Swaps in a minibinder against a DUF433 domain-containing protein

The target, a DUF433 domain-containing protein from a Chloroflexota bacterium: METITNEQLYSEIETIKREVRQLRETVTQYQVAPVVHPYIIRVEGVQGGEPITRNSYISVRTIVEQTRLGVTPDEFVKGHPPMALAEYYDALSYYHDHTDEMEKIIQGHRDALVEVIEISKRFAKPKA

The starting design, an 81-residue minibinder: SESGKRFLKALIAALKEQLEDQKRIGVDTTEIEELIEMAEAELESDDDDDDAIEEIIGLFPSIQPNEPHPEQVAKKLRKIQ

The predicted pose of the binder on its target:
């Protein structure tokens, strides 16, 4: 017959403490904020530092604007390998989480393109 | 015209700057290189065709993924005014 000694009891208590600590760490890990927009990155020197897709380097701005023009997700992805649908939809999700930022980026791009054209017209020879 | 050639030289320099960044990163540079070739051909032309220059600029949005960043291009072009 075996009886539990005080030493065995304390050893079992320490084991339980260890398991409770591990469980608390696991629960705390799940309470850490999840990774959001895993396919969206910024790279210095690419697209002026705009948010881009990590595997295809296409700007969120471009995806939003093409979607607004009626290009379907499948049409866009087919035309831009190696892009996958996951990156496309993550870009749209990023836009909806960052609408104010993205609308400034969209408008700034439009304004800059207009400015480049206007500058070119100032250097152009008048037409007869 | 000398004014139009000044603009084209500045435009080409801005595009080449972005091309070098894209090469360093390893992004496909085919379309921006073609755009630079169009601009260089226009620079060598004696044609006074400002419509060709506007066409080159209008191609920026269609160059994917490597669109020349128009804010950076505009910044460089402001310096020649």
């Amino acid at each position: 017959m075996e009886t539990i000694t005080n030493e065995q009891l304390y050893s079992e208590i320490e084991t339980i403490k260890r398991e409770v600590r591990q469980l608390r760490e696991t629960v705390t890990q799940y309470q850490v904020a999840p990774v959001v927009h895993p396919y969206i990155i910024r790279v210095e020197g690419v697209q002026g530092g705009e948010p881009i897709t990590r595997n295809s380097y296409i700007s969120v701005r471009t995806i939003v604007e093409q979607t607004r023009l009626g290009v379907t997700p499948d049409e866009f992805v087919k035309g831009h390998p190696p892009m996958a649908l996951a990156e496309y939809y993550d870009a749209l999700s990023y836009y909806h989480d960052h609408t104010d930022e993205m609308e400034k980026i969209i408008q700034g791009h439009r304004d800059a393109l207009v400015e480049v054209i206007e500058i070119s017209k100032r250097f152009a020879k008048p037409k007869a | 015209s000398e004014s139009g050639k000044r603009f084209l030289k500045a435009l080409i320099a801005a595009l080449k700057e972005q091309l070098e960044d894209q090469k360093r990163i390893g992004v496909d540079t085919t379309e921006i290189e073609e755009l630079i070739e169009m601009a260089e051909a226009e620079l060598e032309s004696d044609d006074d065709d400002d419509d060709a220059i506007e066409e080159i600029i209008g191609l920026f949005p269609s160059i994917q993924p490597n669109e020349p960043h128009p804010e950076q291009v505009a910044k460089k072009l402001r310096k020649i005014q």

The site had two parts. A target helix running from H109 to F123 offered nonpolar side chains to binder helices 1, 3 and 4, with E115 providing a charge. Target loops bearing Q47, G48, E50 and Y57 met mainly the binder loop between helices 3 and 4. All structures and binding outcomes here were computed, and none was measured. Each step altered the parent sequence, meaning the best design up to that point.

Step 1. With S1R+Q64N+A74M in place, predicted binding was far weaker than for the parent sequence. Binder S1 had grazed target F123, loop residue Q64 had rested on target T62 and H80, and A74 in helix 4 had lain against target E115. Methionine may have crowded that close approach, but the variant had no reliable pose in which to check.

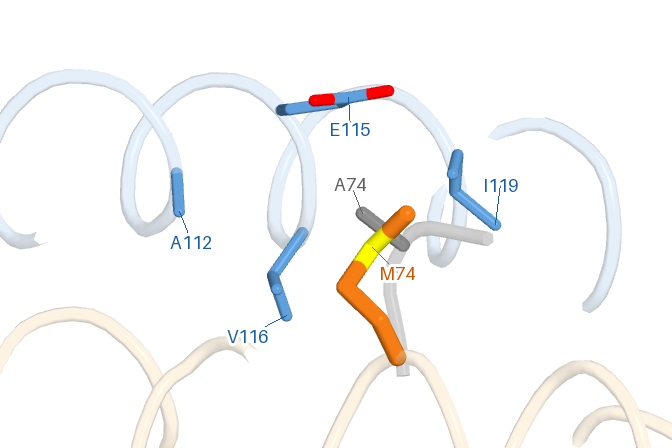
A74M is shown near target A112, E115, V116 and I119, with the old side chain gray, the new one orange and target residues blue. Only one of the repeated predictions is pictured each time, with dashes for its possible hydrogen bonds; some don't hold up in repeat predictions, and the text doesn't count them.

Step 2. The modelled binding of D51N+I57L+Q64R fell far short of the parent sequence. Binder D51 had made no lasting contact, whereas I57 in helix 3 had packed against target V116 and I117. Leucine branches differently and arginine is longer than glutamine, so either could have spoiled the fit. No credible complex emerged.

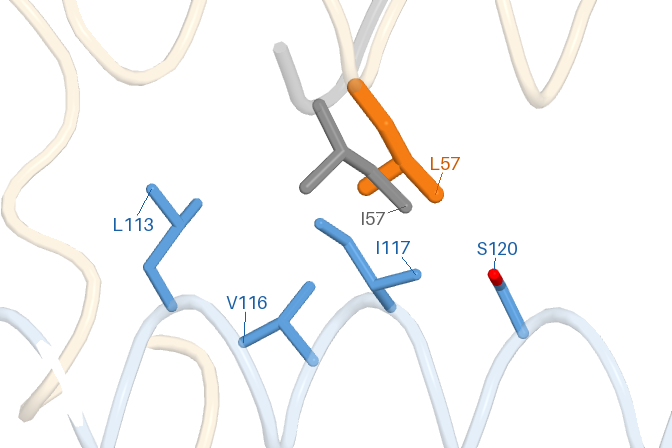
I57L is shown near target L113, V116, I117 and S120.

Step 3. E54M+G58N+E67P seemed to enhance predicted affinity, and this variant became the parent sequence. In the binder loop, E67 gave up a salt bridge to target R61 and a hydrogen bond to target H109, while P67 made a backbone hydrogen bond to target Q47, a partner P65 lost. In helix 3, M54 only brushed target I117, S120 and K121, and N58 had no steady partner. Binder G4 gained a backbone hydrogen bond with target F123, and D21 and R24 reached target G45 and E44, respectively. Proline may have stiffened the loop usefully, though its effect was not isolated.

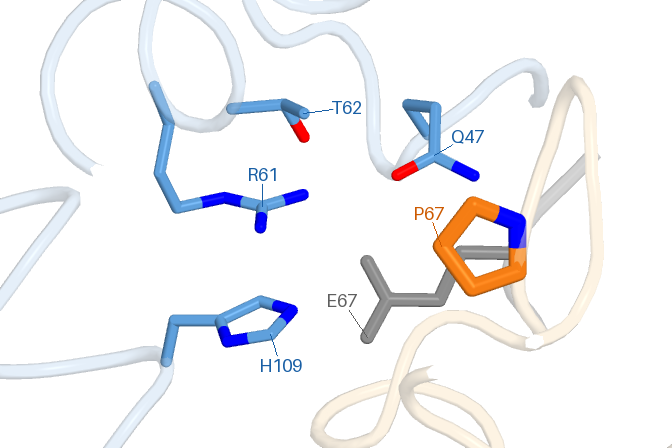
E67P is shown near target Q47, R61, T62 and H109.

Step 4. For I57V+Q64D+A74Q, computed binding deteriorated sharply, leaving no dependable pose. Valine shortened the binder side chain that met target V116, aspartate added charge near target H80, and glutamine added bulk beside target E115. Any of these could have been responsible.

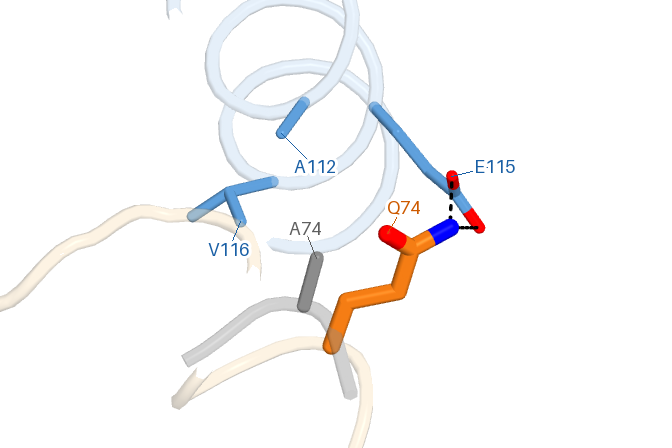
A74Q is shown near target A112, E115 and V116.

Step 5. F7L+I53F+P70N was predicted to be strongly affinity-lowering, and its placement was uncertain. Binder F7 in helix 1 had covered target I119, S120 and F123, I53 had met target A124, and P70 had sat against target H109, A112 and L113. A larger, polar asparagine may have suited that last, mostly nonpolar patch poorly.

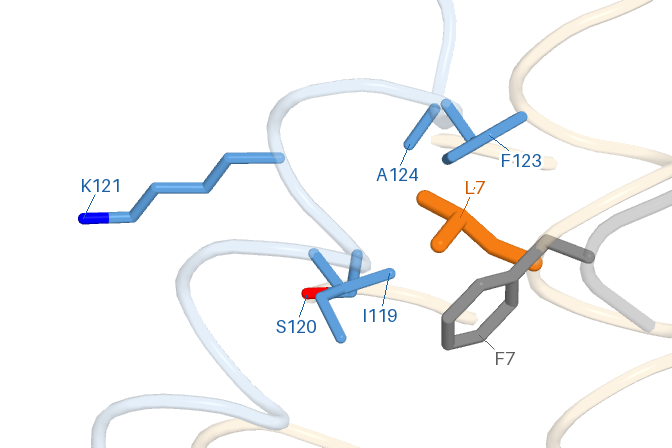
F7L is shown near target I119, S120, F123 and A124, with the variant laid onto the earlier design's pose.

Step 6. With I53A+R78Q+Q81K in place, binding was expected to be much weaker, and no convincing complex formed. Alanine offered less surface to target A124, and neutral glutamine could not keep the salt bridge from binder helix 4 to target E115. Lysine also put a positive charge where binder Q81 had hydrogen-bonded to target R122.

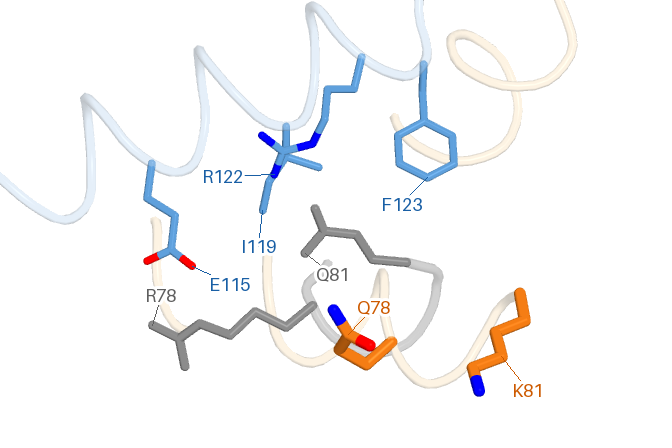
Q81K and R78Q are shown near target E115, I119, R122 and F123, with the variant laid onto the earlier design's pose.

Step 7. P67Y+R78Q+I80W greatly underperformed the parent sequence in predicted binding and had no settled pose. The charge partner of target E115 was again removed. Tyrosine also released the proline constraint near target Q47, and tryptophan may have been too large where binder I80 had met target F123.

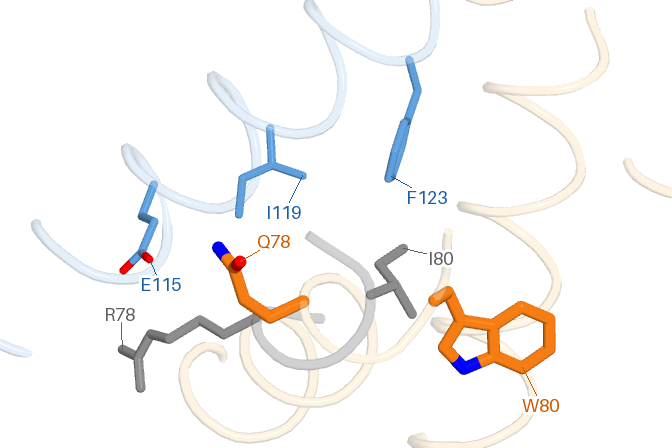
R78Q and I80W are shown near target E115, I119 and F123.

Step 8. D48H+N66H+H69Q seemed to diminish modelled affinity greatly. Binder D48 had lacked a steady partner, but N66 had hydrogen-bonded to the backbone of target Y57. Binder H69 had lain against target Q47 and G48, hydrogen-bonding to the Q47 backbone and to E50. The replacements remained polar but perhaps could not reproduce this geometry, and no reliable pose was found.

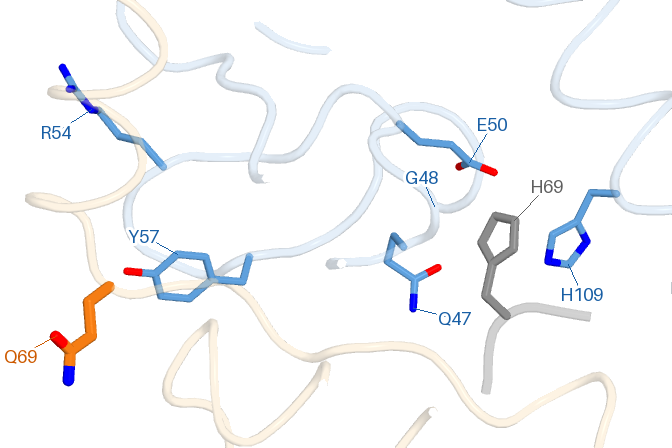
H69Q is shown near target Q47, G48, E50 and H109, with the variant laid onto the earlier design's pose.

Step 9. For S1K+D21M+I80Y, predicted binding dropped steeply, without a trustworthy pose. Binder S1 had touched target K125, so lysine risked repulsion. Methionine replaced a short acid beside target G45, and tyrosine put another large ring near target F123. The individual costs could not be separated.

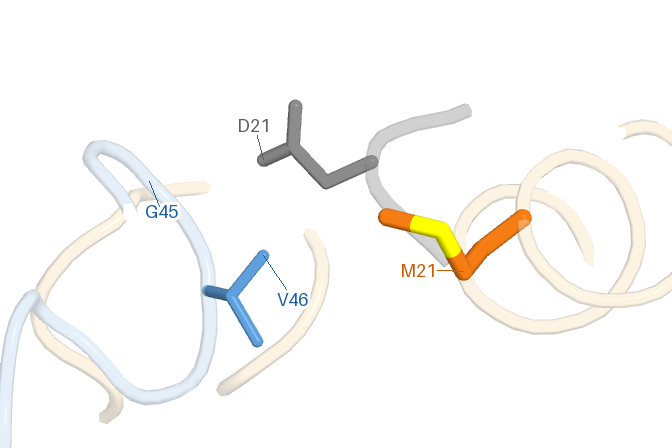
D21M is shown near target G45 and V46, with the variant laid onto the earlier design's pose.

Step 10. I25F+N66D+R78V was computed to be strongly affinity-lowering. In binder helix 1, I25 had touched target V46 and Y57, whereas F25 reached target I41, I52, R54 and Y57. Binder D66 exchanged the hydrogen bond to target Y57 for bonds to target S59 and T62. Meanwhile, V78 lost hold of target E115, and binder S3 and G4 lost their hydrogen bonds to target F123. The new loop contacts apparently did not compensate for losses along the target helix.

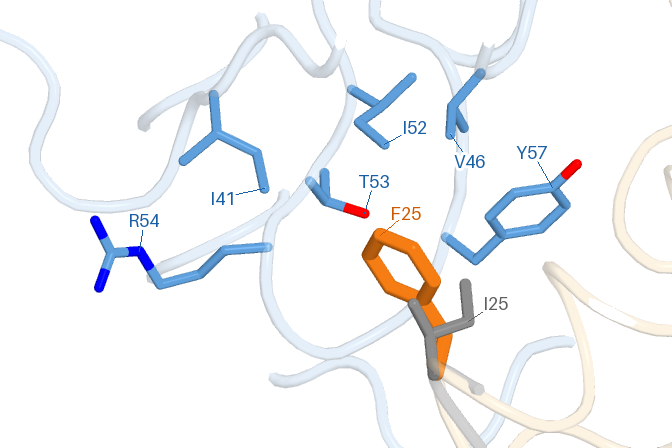
I25F is shown near target I41, V46, I52, R54 and Y57, with the old binder laid onto the new pose.

Step 11. With S3K+Q64D+H69T in place, modelled binding was far weaker and the pose unresolved. Lysine replaced the binder serine that had hydrogen-bonded to the backbone of target F123, and aspartate again lay near target H80. Threonine was probably too short to span target Q47, G48 and E50 as histidine had.

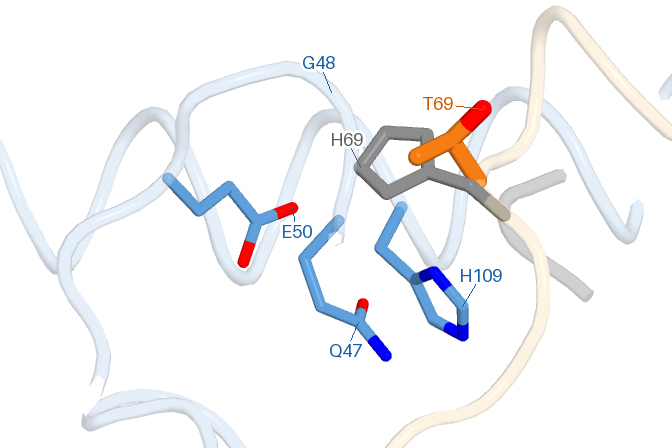
H69T is shown near target Q47, G48, E50 and H109.

Step 12. The expected binding of I25F+D50P+H69T lagged far behind the parent sequence, with no firm placement. Binder D50 had packed on target A124 and K125 and hydrogen-bonded to the K125 backbone. Proline may have disrupted that arrangement, although both accompanying swaps had already appeared in weakened variants.

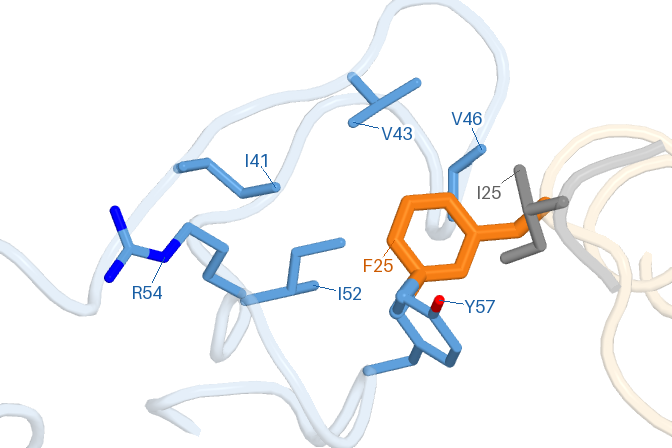
I25F is shown near target I41, V43, V46, I52, R54 and Y57.

Step 13. Q72N+A74K+R78Y seemed to cut predicted affinity severely. Binder Q72 had hydrogen-bonded to the backbones of target G45 and G48, which the shorter asparagine might not reach. Lysine at binder position 74 offered target E115 a substitute for the lost arginine charge, yet no dependable complex resulted.

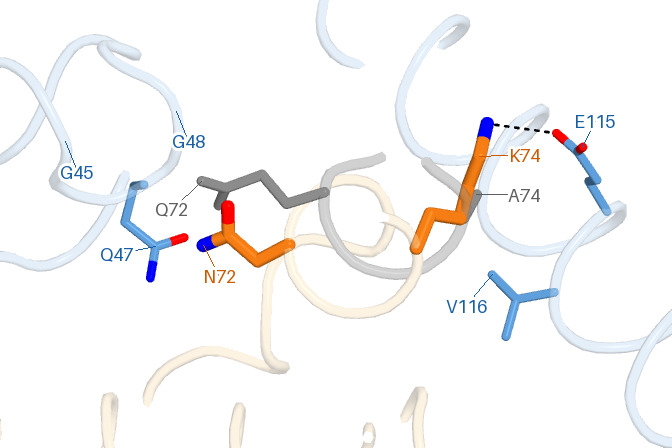
A74K and Q72N are shown near target G45, Q47, G48, E115 and V116.

Step 14. For R6H+D49S+R78Y, computed binding worsened greatly, and the pose was uncertain. Binder R6 had only skimmed target F123, while D49 had rested on target K127. Serine and tyrosine each removed a charge complementary to a target neighbor, K127 and E115 respectively, which plausibly contributed.

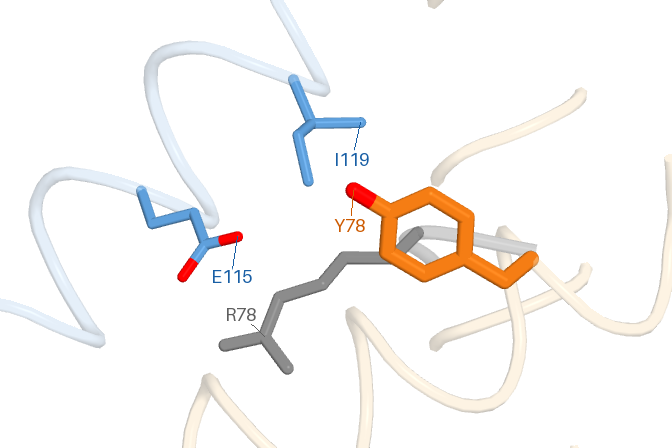
R78Y is shown near target E115 and I119, with the variant laid onto the earlier design's pose.

Step 15. S3W+F7H+R24H was predicted to be affinity-lowering, though less drastically. Binder W3 still touched target F123 but lost the serine's hydrogen bond, and H7 kept the phenylalanine's partners with a more polar ring. Binder H24 let go of target E44, G4 lost its backbone bond to target F123, and E71 came near the like charge of target E115. Helix 1 appeared less well secured.

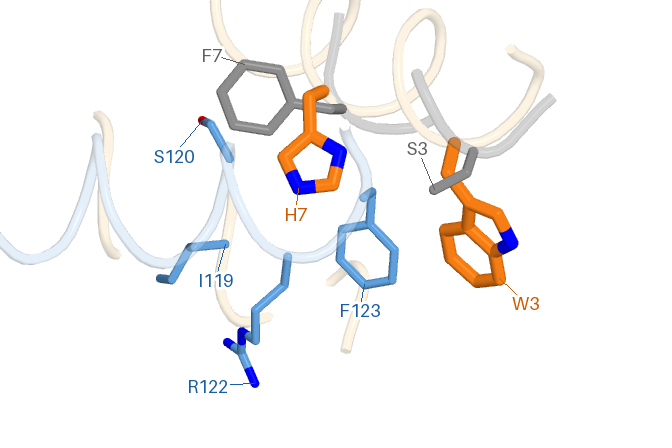
F7H and S3W are shown near target I119, S120, R122 and F123.

Step 16. With S1Y+I57F+H69T in place, predicted binding was much weaker, and no credible pose remained. Aromatic rings replaced smaller binder side chains beside target K125 and V116. Crowding was possible, but H69T again removed the histidine partner of target E50, confounding the explanation.

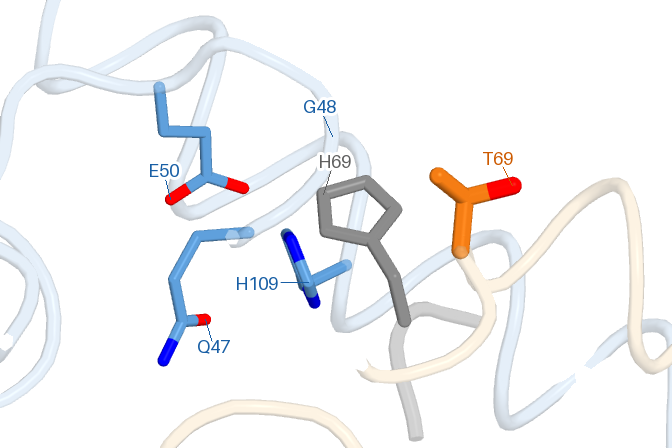
H69T is shown near target Q47, G48, E50 and H109.

Step 17. S3K+F7V+P70A outperformed the parent sequence in modelled binding and replaced it. Binder K3 kept contact with target F123 without the serine's hydrogen bond, and V7 retained target S120 and F123 but not I119. At the start of helix 4, A70 kept the proline's packing partners and added a backbone hydrogen bond to target H109, plausibly because alanine has the amide hydrogen that proline lacks. Binder M54 settled against target S120 and A124, I57 shifted from target V116 to S120, and H69 lost its bond to the target Q47 backbone. No swap could be credited alone, but S3K, also present in step 11, was evidently tolerable here.

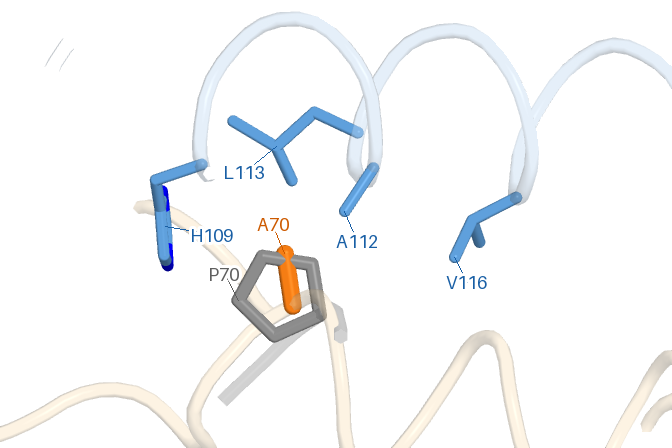
P70A is shown near target H109, A112, L113 and V116.

Step 18. D21L+I25L+I57N seemed to reduce computed affinity greatly, with no reliable pose. Binder D21 had scarcely reached target G45, I25 had packed on target Y57, and I57 on target S120. Asparagine put a polar group near a largely nonpolar face, but nonpolar replacements at binder position 57 had also accompanied losses, so shape may have mattered too.

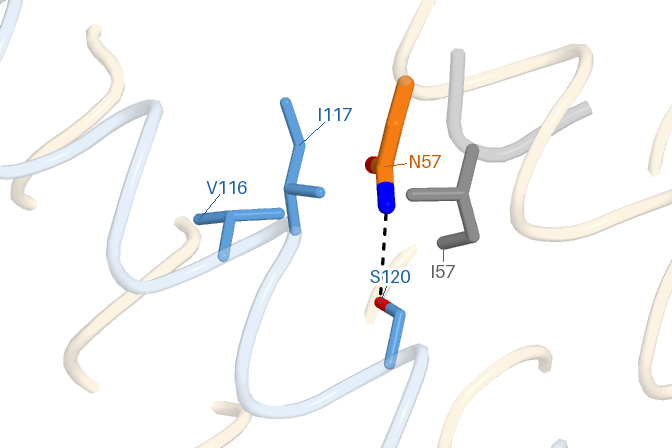
I57N is shown near target V116, I117 and S120.

The best design came from step 17 and carried S3K+F7V+E54M+G58N+E67P+P70A. It had a confidently modelled interface and far better predicted binding than the starting design.

Its sequence: SEKGKRVLKALIAALKEQLEDQKRIGVDTTEIEELIEMAEAELESDDDDDDAIMEIINLFPSIQPNPPHAEQVAKKLRKIQ

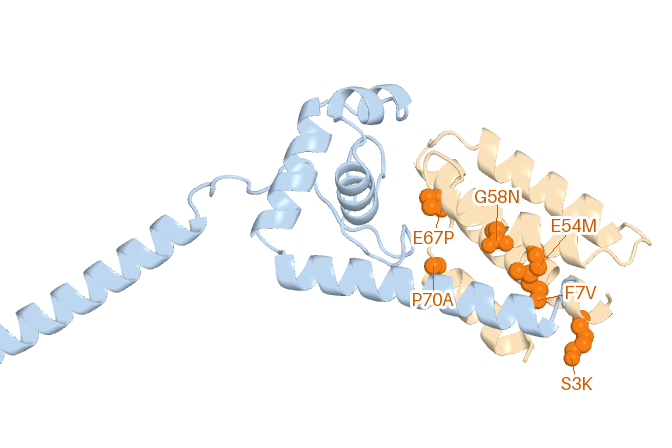
The final complex is shown with the target pale blue, the binder pale orange and side chains that differ from the start as orange spheres.

The predictions favored nonpolar coverage of the target helix. Binder V7, I53, M54, I57, F60, P61, V73, L77 and I80 covered the stretch from target L113 to A124, while I25 and V27 met target Y57. A small A70 fitted against target H109, A112 and L113 with its backbone free to hydrogen-bond. The favored polar anchors were binder R78 paired with target E115, H69 with target E50, Q64 with target H80, and N66, P67, G4 and D50 bonding to target Y57, Q47, F123 and K125, respectively. The salt bridge to target R61 was dispensable.

The predictions disfavored every variant that replaced binder I57, Q64, H69 or R78, enlarged A74, or put an aromatic ring at position 25 or 80. Because swaps always came in groups, these were recurring associations rather than isolated effects.